# Reading a nanobody interface on a transferase

The target is a transferase from Micrococcales, and the sequence shown may be just one domain of it.

Target sequence: MKKRYEELETEDGVTVRYRRHDNGGGLVAMAATVDPTTYVAETAWVDPGATIGGGAHIGAHVWVEPGAVVGPHAQLGTHVHVGRGAVIGSDARLATRVSVGAGAHVADDTRVPAEAVVPARTQVTPATSHTLAA

The site spans several strands and loops, combining a glutamate-rich stretch near the N terminus with tryptophans and histidines farther along the chain. The binder is a 118-residue nanobody.

Starting design: QVQLVESGGGMVQPGGSLRLSCAASGFTSDYSYMSWVRRAPGKGPEWVSTIVLPSGLRNYADSVKGRFTISRDNAKNTLYLQMNSLKPEDTALYYCAAGPSLYRFDHWGQGTQVTVSS

Co-folded model of the target and the binder:
């Protein structure tokens, strides 16, 4: 028999509750908002306060930290990390192992190459995405 | 080829403590859920605790909450289970297991025996 939610705790003992997202089976915090049409892979993880728009694809082993925003139709490859409060624009495409720092902003339609690191609190656009360090 | 090797088991009096270790090698980032599962004589497997490596979030079976603490050393690829206030019913073979999602146990170690008795 499967519980309605999974209850986990931080190192300090603070309780966080998660549910399985119907489309893909990924763990989504009860305090997160994920559009039903968005795919969230079974091994992906979406934290409290995050918002994910419709038609997006959240790949395997992706971690979306608290308060992050992922726009509609965004495509996140495997092992992508979206830092606390970061914003991923609509239709953006983040390749495998991209790391987006806390508070960073990836503009709409931006394609971020594999293994790139977007530093905290910076902005990346289609014009600048090729300059990112790995 | 993931390899998991448990250690730290032994015999201890009720109320005592033990710390189990699980050394992981050959590990890929695909196996981010590390768990302890135990099997008492004549019983089926009982999940004990899981830690999610990327986030550090963890959980425990009700039977061990407040007494057992799961932790990890990322630099050494080592998982720990600190067991305090041990009871005779904690007697079991303790396995380290790894999987790609919560409560999936794809890879297992050989186990380390914990015996709690006077």
């Amino acid at each position: 028999m499967k519980k309605r939610y999974e209850e986990l705790e931080t190192e300090d003992g603070v309780t966080v509750r998660y549910r399985r997202h119907d489309n893909g089976g990924g763990l989504v915090a009860m305090a997160a908002t994920v559009d039903p049409t968005t795919y969230v892979a079974e091994t992906a993880w979406v934290d409290p306060g995050a918002t994910i728009g419709g038609g997006a694809h959240i790949g395997a082993h992706v971690w979306v930290e608290p308060g992050a925003v992922v726009g509609p139709h965004a495509q996140l490859g495997t092992h992508v990390h979206v830092g606390r409060g970061a914003v991923i624009g609509s239709d953006a495409r983040l390749a495998t192992r991209v790391s987006v720092g806390a508070g960073a902003h990836v503009a709409d339609d931006t394609r971020v190459p594999a293994e790139a690191v977007v530093p905290a609190r910076t902005q990346v656009t289609p014009a600048t995405s090729h300059t990112l360090a790995a | 080829q993931v390899q998991l090797v448990e250690s730290g088991g032994g015999m201890v009096q009720p109320g005592g403590s033990l710390r189990l270790s699980c050394a992981a090698s050959g590990f890929t980032s695909d196996y981010s859920y590390m768990s302890w599962v135990r099997r008492a004589p004549g019983k089926g497997p009982e999940w004990v605790s899981t830690i999610v490596l990327p986030s550090g979030l963890r959980n425990y079976a009700d039977s061990v909450k407040g007494r057992f603490t799961i932790s990890r050393d990322n630099a050494k690829n080592t998982l720990y289970l600190q067991m305090n206030s041990l009871k005779p019913e904690d007697t079991a073979l303790y396995y380290c297991a790894a999987g790609p999602s919560l409560y999936r146990f794809d890879h297992w170690g050989q186990g380390t025996q914990v015996t709690v008795s006077s």

All structures and outcomes here are computed, and none has been measured in an experiment. Numbering is sequential along each chain, with no antibody scheme. Each design is made from, and compared with, the best design so far.

## CDR1 and CDR3

Q: What does the swap Y33R do in the binder's CDR1?

A: Computed binding goes down sharply. Y33 rests against target W45, whereas the arginine design cannot be placed reliably. A charged side chain probably suits that aromatic surface poorly.

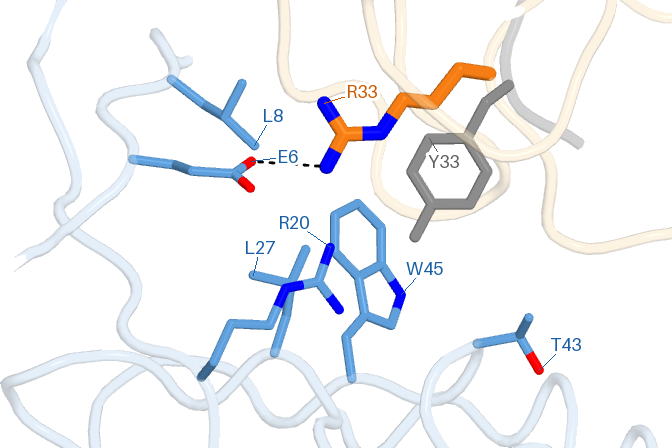
Y33R near target L27, T43 and W45, with the old side chain gray, the new one orange and target residues blue. Throughout, dashed lines are the polar contacts of just the one model drawn; the text goes by what most predictions agree on, which may be fewer bonds.

Q: How does S101R fare in CDR3?

A: Predicted affinity is about the same. S101 only grazes target R20, E42 and T43, while arginine forms a salt bridge with E42. The cost of taking both charges out of water may cancel the gain. The swap is not kept.

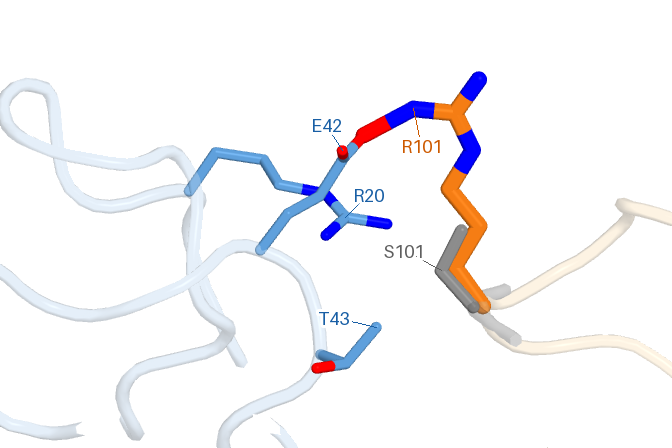
S101R beside target R20, E42 and T43.

Q: What about D30Y in CDR1?

A: Predicted affinity is lower. D30 hydrogen-bonds to target H61 and H79, and with tyrosine no dependable complex emerges. A compact acid seems a better partner for these histidines than a bulky ring.

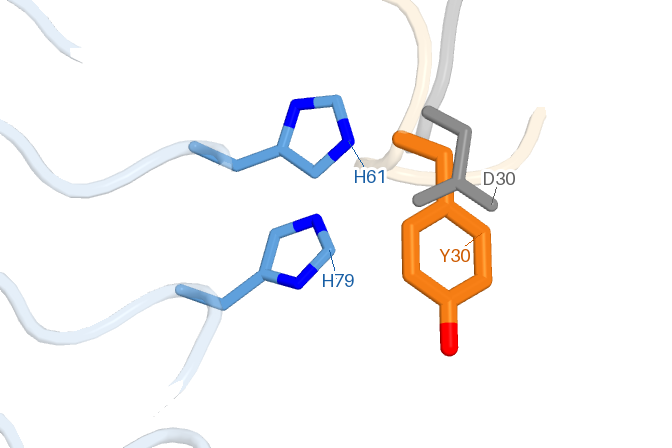
D30Y with target H61 and H79.

Q: What happens when CDR3 takes P100L and Y103I together?

A: Computed binding falls a long way. P100 lightly brushes target T43 and H61, and Y103 hydrogen-bonds to target E6. The new design's placement is uncertain, so neither swap can be singled out.

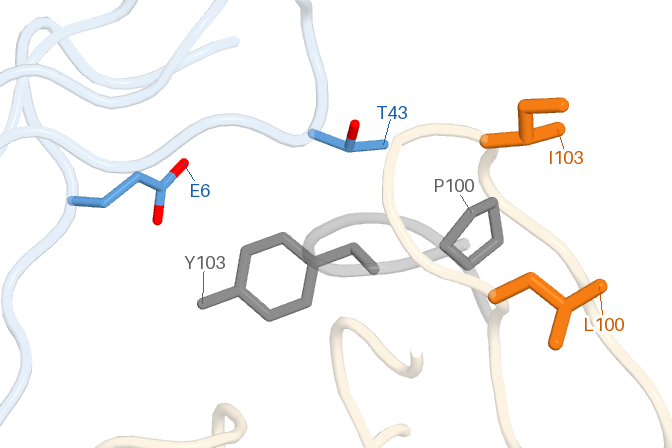
P100L and Y103I laid onto the earlier design's pose, with target E6 and T43.

## CDR2 and its neighbouring loops

Q: Where does S55D in CDR2 take us?

A: To a much lower predicted affinity. S55 sits against target W63, but the aspartate design finds no convincing fit. Placing an acid against that ring may cost too much desolvation.

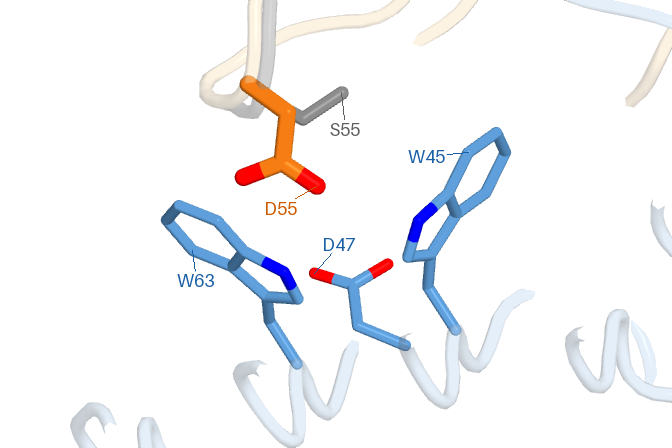
S55D laid onto the earlier design's pose, with target W45, D47 and W63.

Q: And R58H in CDR2 with L102W in CDR3?

A: Computed binding drops steeply. R58 forms a backbone-to-backbone hydrogen bond with target E9 and touches E11, while L102 nestles against target E6 and L27. Tryptophan may be too large there, but without a trustworthy structure the cause stays open.

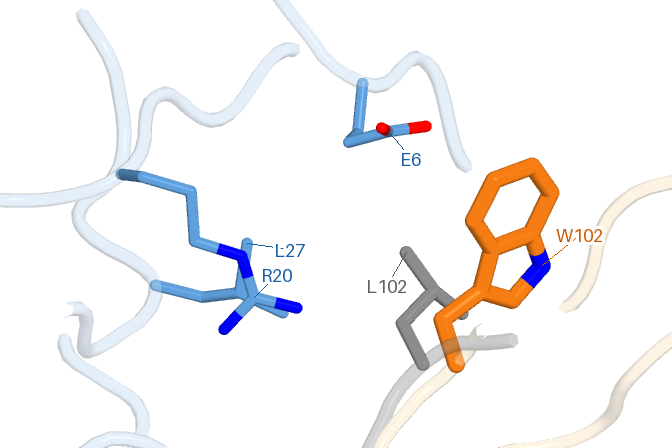
L102W laid onto the earlier design's pose, with target E6, R20 and L27.

Q: What does P54F do in CDR2?

A: Computed binding goes up greatly. Proline touches target W63, while phenylalanine lies against both W45 and W63, plausibly because a broad aromatic ring complements tryptophans. Binder R58 also gains packing against target E9, and binder N59 hydrogen-bonds to the backbone of target E7. This becomes the best design so far, and P54F is carried forward.

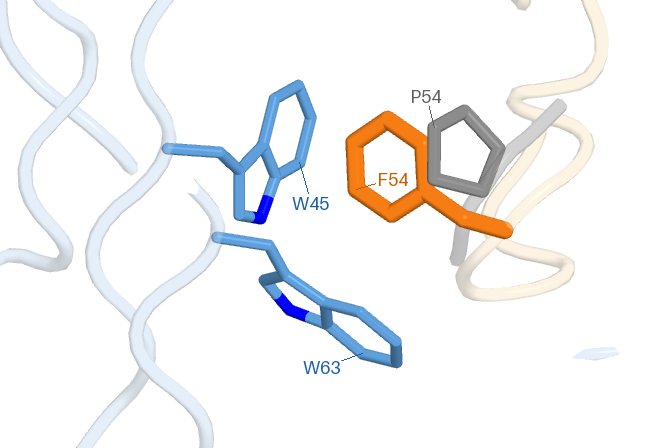
P54F with target W45 and W63.

Q: How do F54I and N59W fare together in CDR2?

A: Predicted affinity is far lower. Beforehand, F54 covers the target tryptophans and N59 bonds to target E7; afterward, no reliable arrangement appears. Losing the ring at 54, crowding at 59, or both could be responsible.

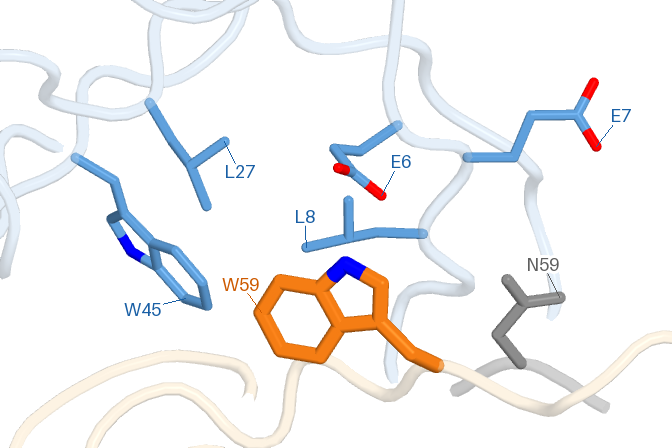
N59W near target E6, E7 and L8.

Q: What follows from R58M alone?

A: Computed binding goes down. Methionine keeps the backbone bond and packing with target E9 but loses E11, and binder framework residue Y60 comes away from E9. Arginine's long, positively charged side chain likely suits this acidic stretch better.

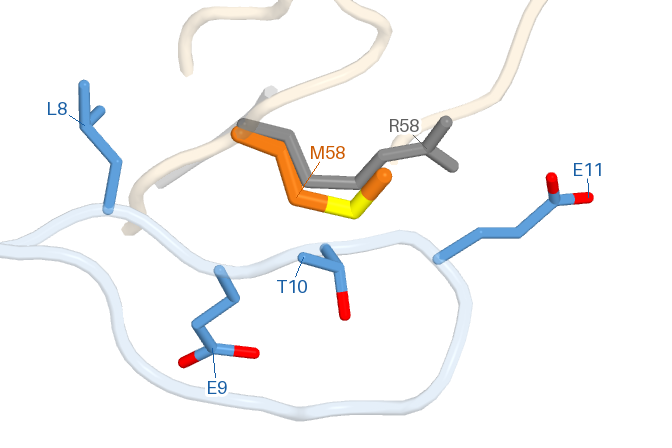
R58M along target L8, E9, T10 and E11.

Q: What about S32P in CDR1 with Y103R in CDR3?

A: Predicted affinity holds roughly steady. Position 32 has no lasting target contact either way, and R103 gives up the tyrosine's hydrogen bond to target E6 without replacing it. That bond appears dispensable here. Neither swap is kept.

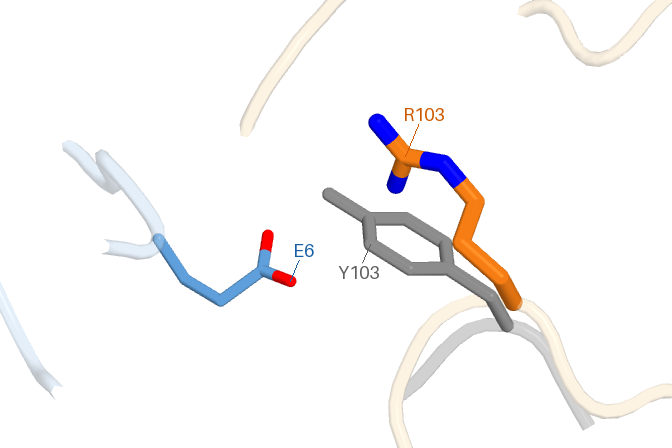
Y103R with target E6.

Q: How does F54Q compare?

A: Predicted affinity is lower. Glutamine retains target W63 but loses W45, suggesting that a polar amide cannot stand in for the ring. Elsewhere, binder S29 loses its hydrogen bond to target H79, although binder Y103 gains packing against target E6.

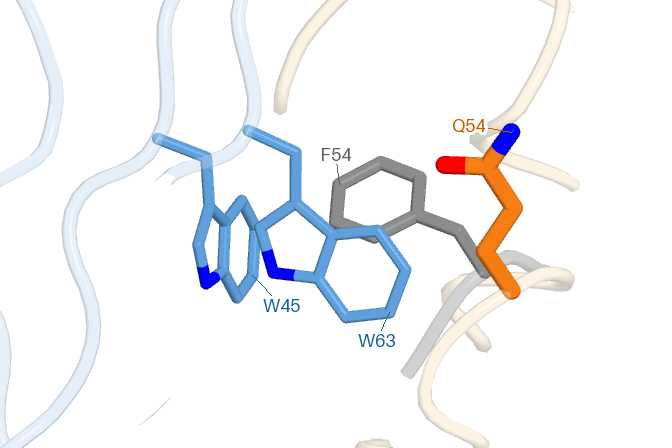
F54Q beside target W45 and W63.

Q: And F54P combined with R58K?

A: Computed binding goes down heavily. Proline still touches target W45 and W63, while lysine keeps the backbone bond to target E9 but loses packing with E9 and E11. Binder S29 and Y60 lose their contacts too. A new salt bridge from binder R72 to target E11, and Y103 settling against target E6, do not compensate. Contact at 54 and charge at 58 seem insufficient without a matching shape, though the swaps' effects cannot be separated.

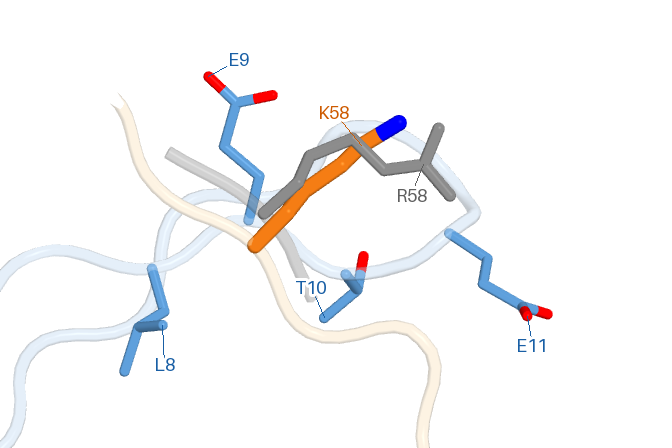
R58K along target L8, E9, T10 and E11.

## Around the target's histidine loops

Q: What do S29Y and Y33L do together in CDR1?

A: Predicted affinity is higher. Y29 trades the serine's hydrogen bond to target H79 for packing against H79 and R97, whose flat groups can suit an aromatic ring. L33 only skims target W45, where Y33 sat snugly. The contacts point toward position 29, but no design isolates either swap. Both join P54F in the best design so far.

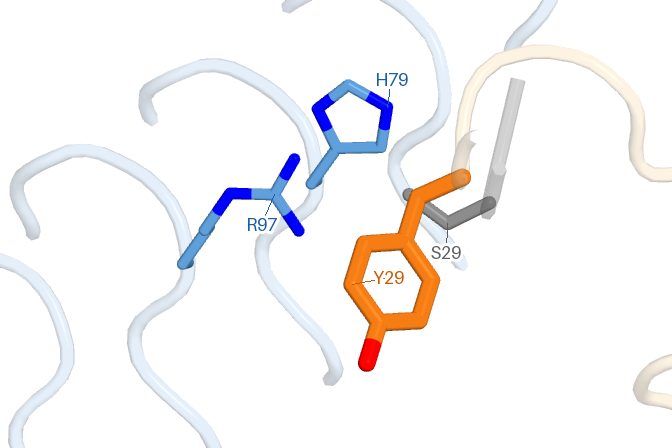
S29Y with target H79 and R97.

Q: What comes of P100A in CDR3?

A: Computed binding is essentially unchanged. Alanine, like proline, hardly reaches target T43 and H61, which suggests a peripheral position. Binder D30 loses its packing against H61 at no evident cost. The swap is not kept.

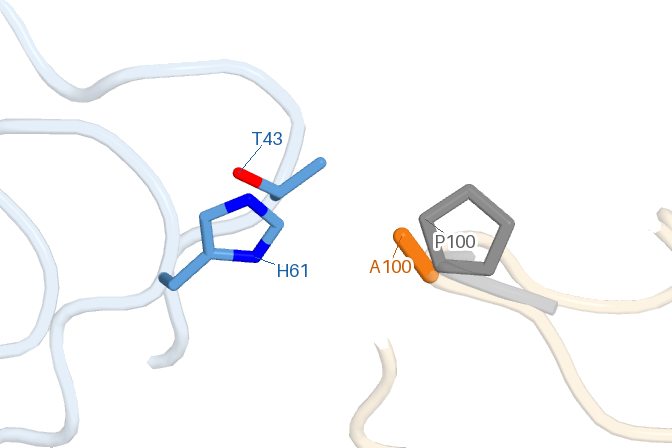
P100A near target T43 and H61.

## CDR2 along the target's strands

Q: How does R58S fare alongside Y103R?

A: Predicted affinity is lower. Serine keeps the backbone bond to target E9 but sheds packing with E9 and E11, and binder S55 and Y60 lose their contacts. R103 forms a salt bridge with target E6, which tyrosine now only brushes. Binder S101 gains a hydrogen bond to target R20, and binder R104 a salt bridge to target E42. Since the earlier design containing Y103R holds level, R58S is the likelier cause.

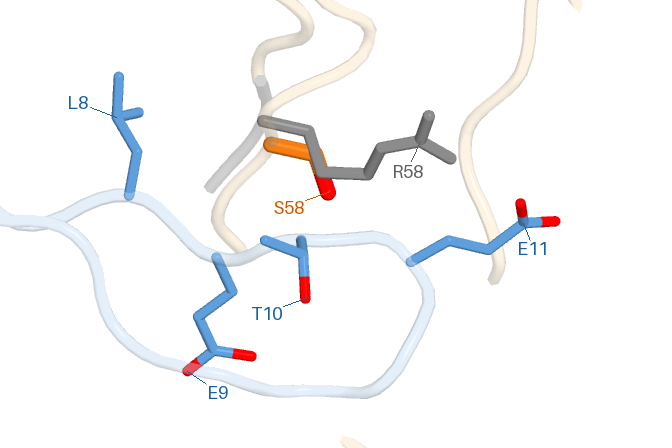
R58S along target L8, E9, T10 and E11.

Q: What does L57W do?

A: Computed binding falls sharply. L57 fits among target L8, E9, T10, V16 and Y18; tryptophan exchanges Y18 for P48. Binder V52, P100 and S101 gain contacts, but S55, R58 and Y60 part from target W63, E11 and E9 respectively. The larger ring probably shifts CDR2 out of its seat.

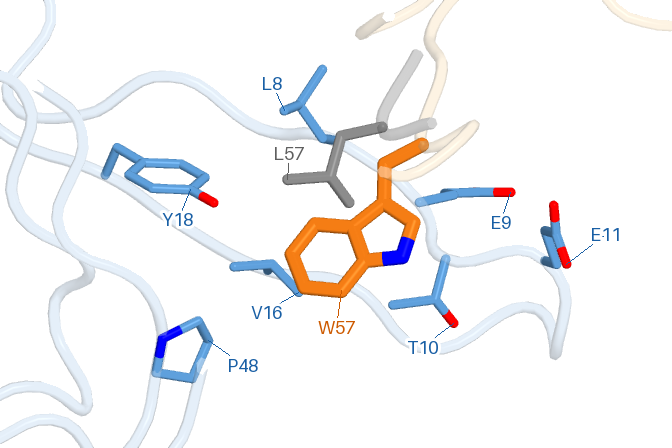
L57W among target L8, T10, V16, Y18 and P48.

Q: What about F54V?

A: Predicted affinity is much lower. Valine reaches target W63 but not W45, while binder D30 loses packing with target H61, and binder Y60 with target E9. Being hydrophobic is apparently not enough without the ring's breadth.

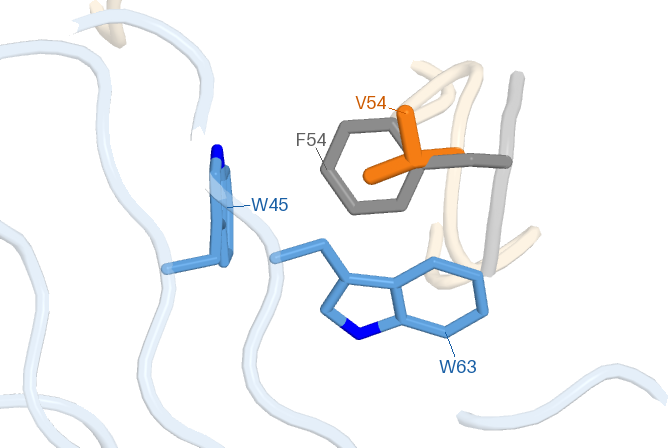
F54V with target W45 and W63.

Q: How does N59Y compare?

A: Computed binding goes down by a wide margin. N59 lies against target L8, and the tyrosine design has no credible placement. Together with the design containing N59W, this suggests little room for a large ring.

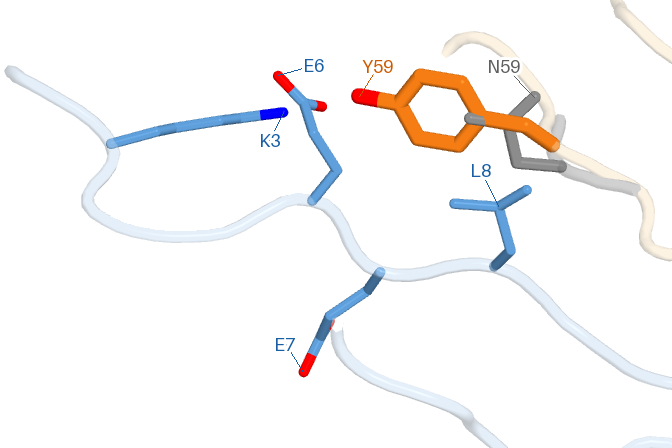
N59Y near target K3, E6, E7 and L8.

## The whole interface

The best design overall carries S29Y, Y33L and P54F. Its predicted affinity is far higher than that of the start, and its interface is modelled with confidence.

Final design: QVQLVESGGGMVQPGGSLRLSCAASGFTYDYSLMSWVRRAPGKGPEWVSTIVLFSGLRNYADSVKGRFTISRDNAKNTLYLQMNSLKPEDTALYYCAAGPSLYRFDHWGQGTQVTVSS

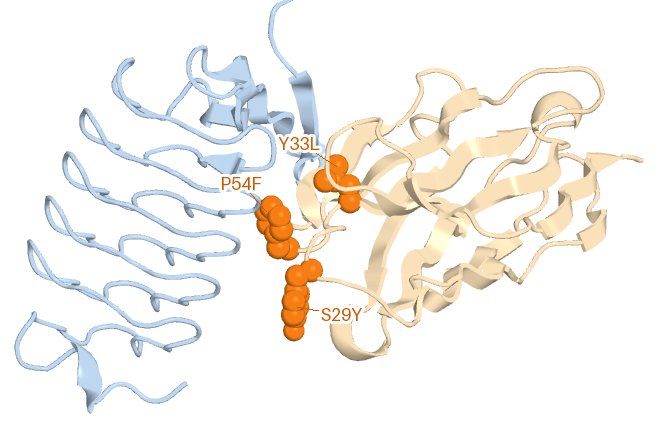
The final complex, with the target pale blue, the binder pale orange and side chains that differ from the start as orange spheres.

The predictions favor an interface centred on CDR2. Binder position 54 does best with an aromatic ring across target W45 and W63, flanked by compact V52 and S55. Leucine at 57 fits the patch around target L8, V16 and Y18. Arginine at 58 pairs its backbone with target E9 and reaches E11, followed by a modest asparagine at 59 and framework Y60 against target E9.

In CDR1, the predictions favor aspartate at 30 beside the target histidines, and tyrosine at 29 against target H79 and R97, tested only with leucine at 33. In CDR3, L102 meets target E6, L27 and W45, while positions 100, 101 and 103 tolerate some swaps.

The predictions argue against smaller or polar replacements for F54, arginine at 33, aspartate at 55, bulky rings at 30, 57 or 59, and replacing R58. Extra salt bridges are no shortcut either, since no design that adds one shows higher predicted affinity.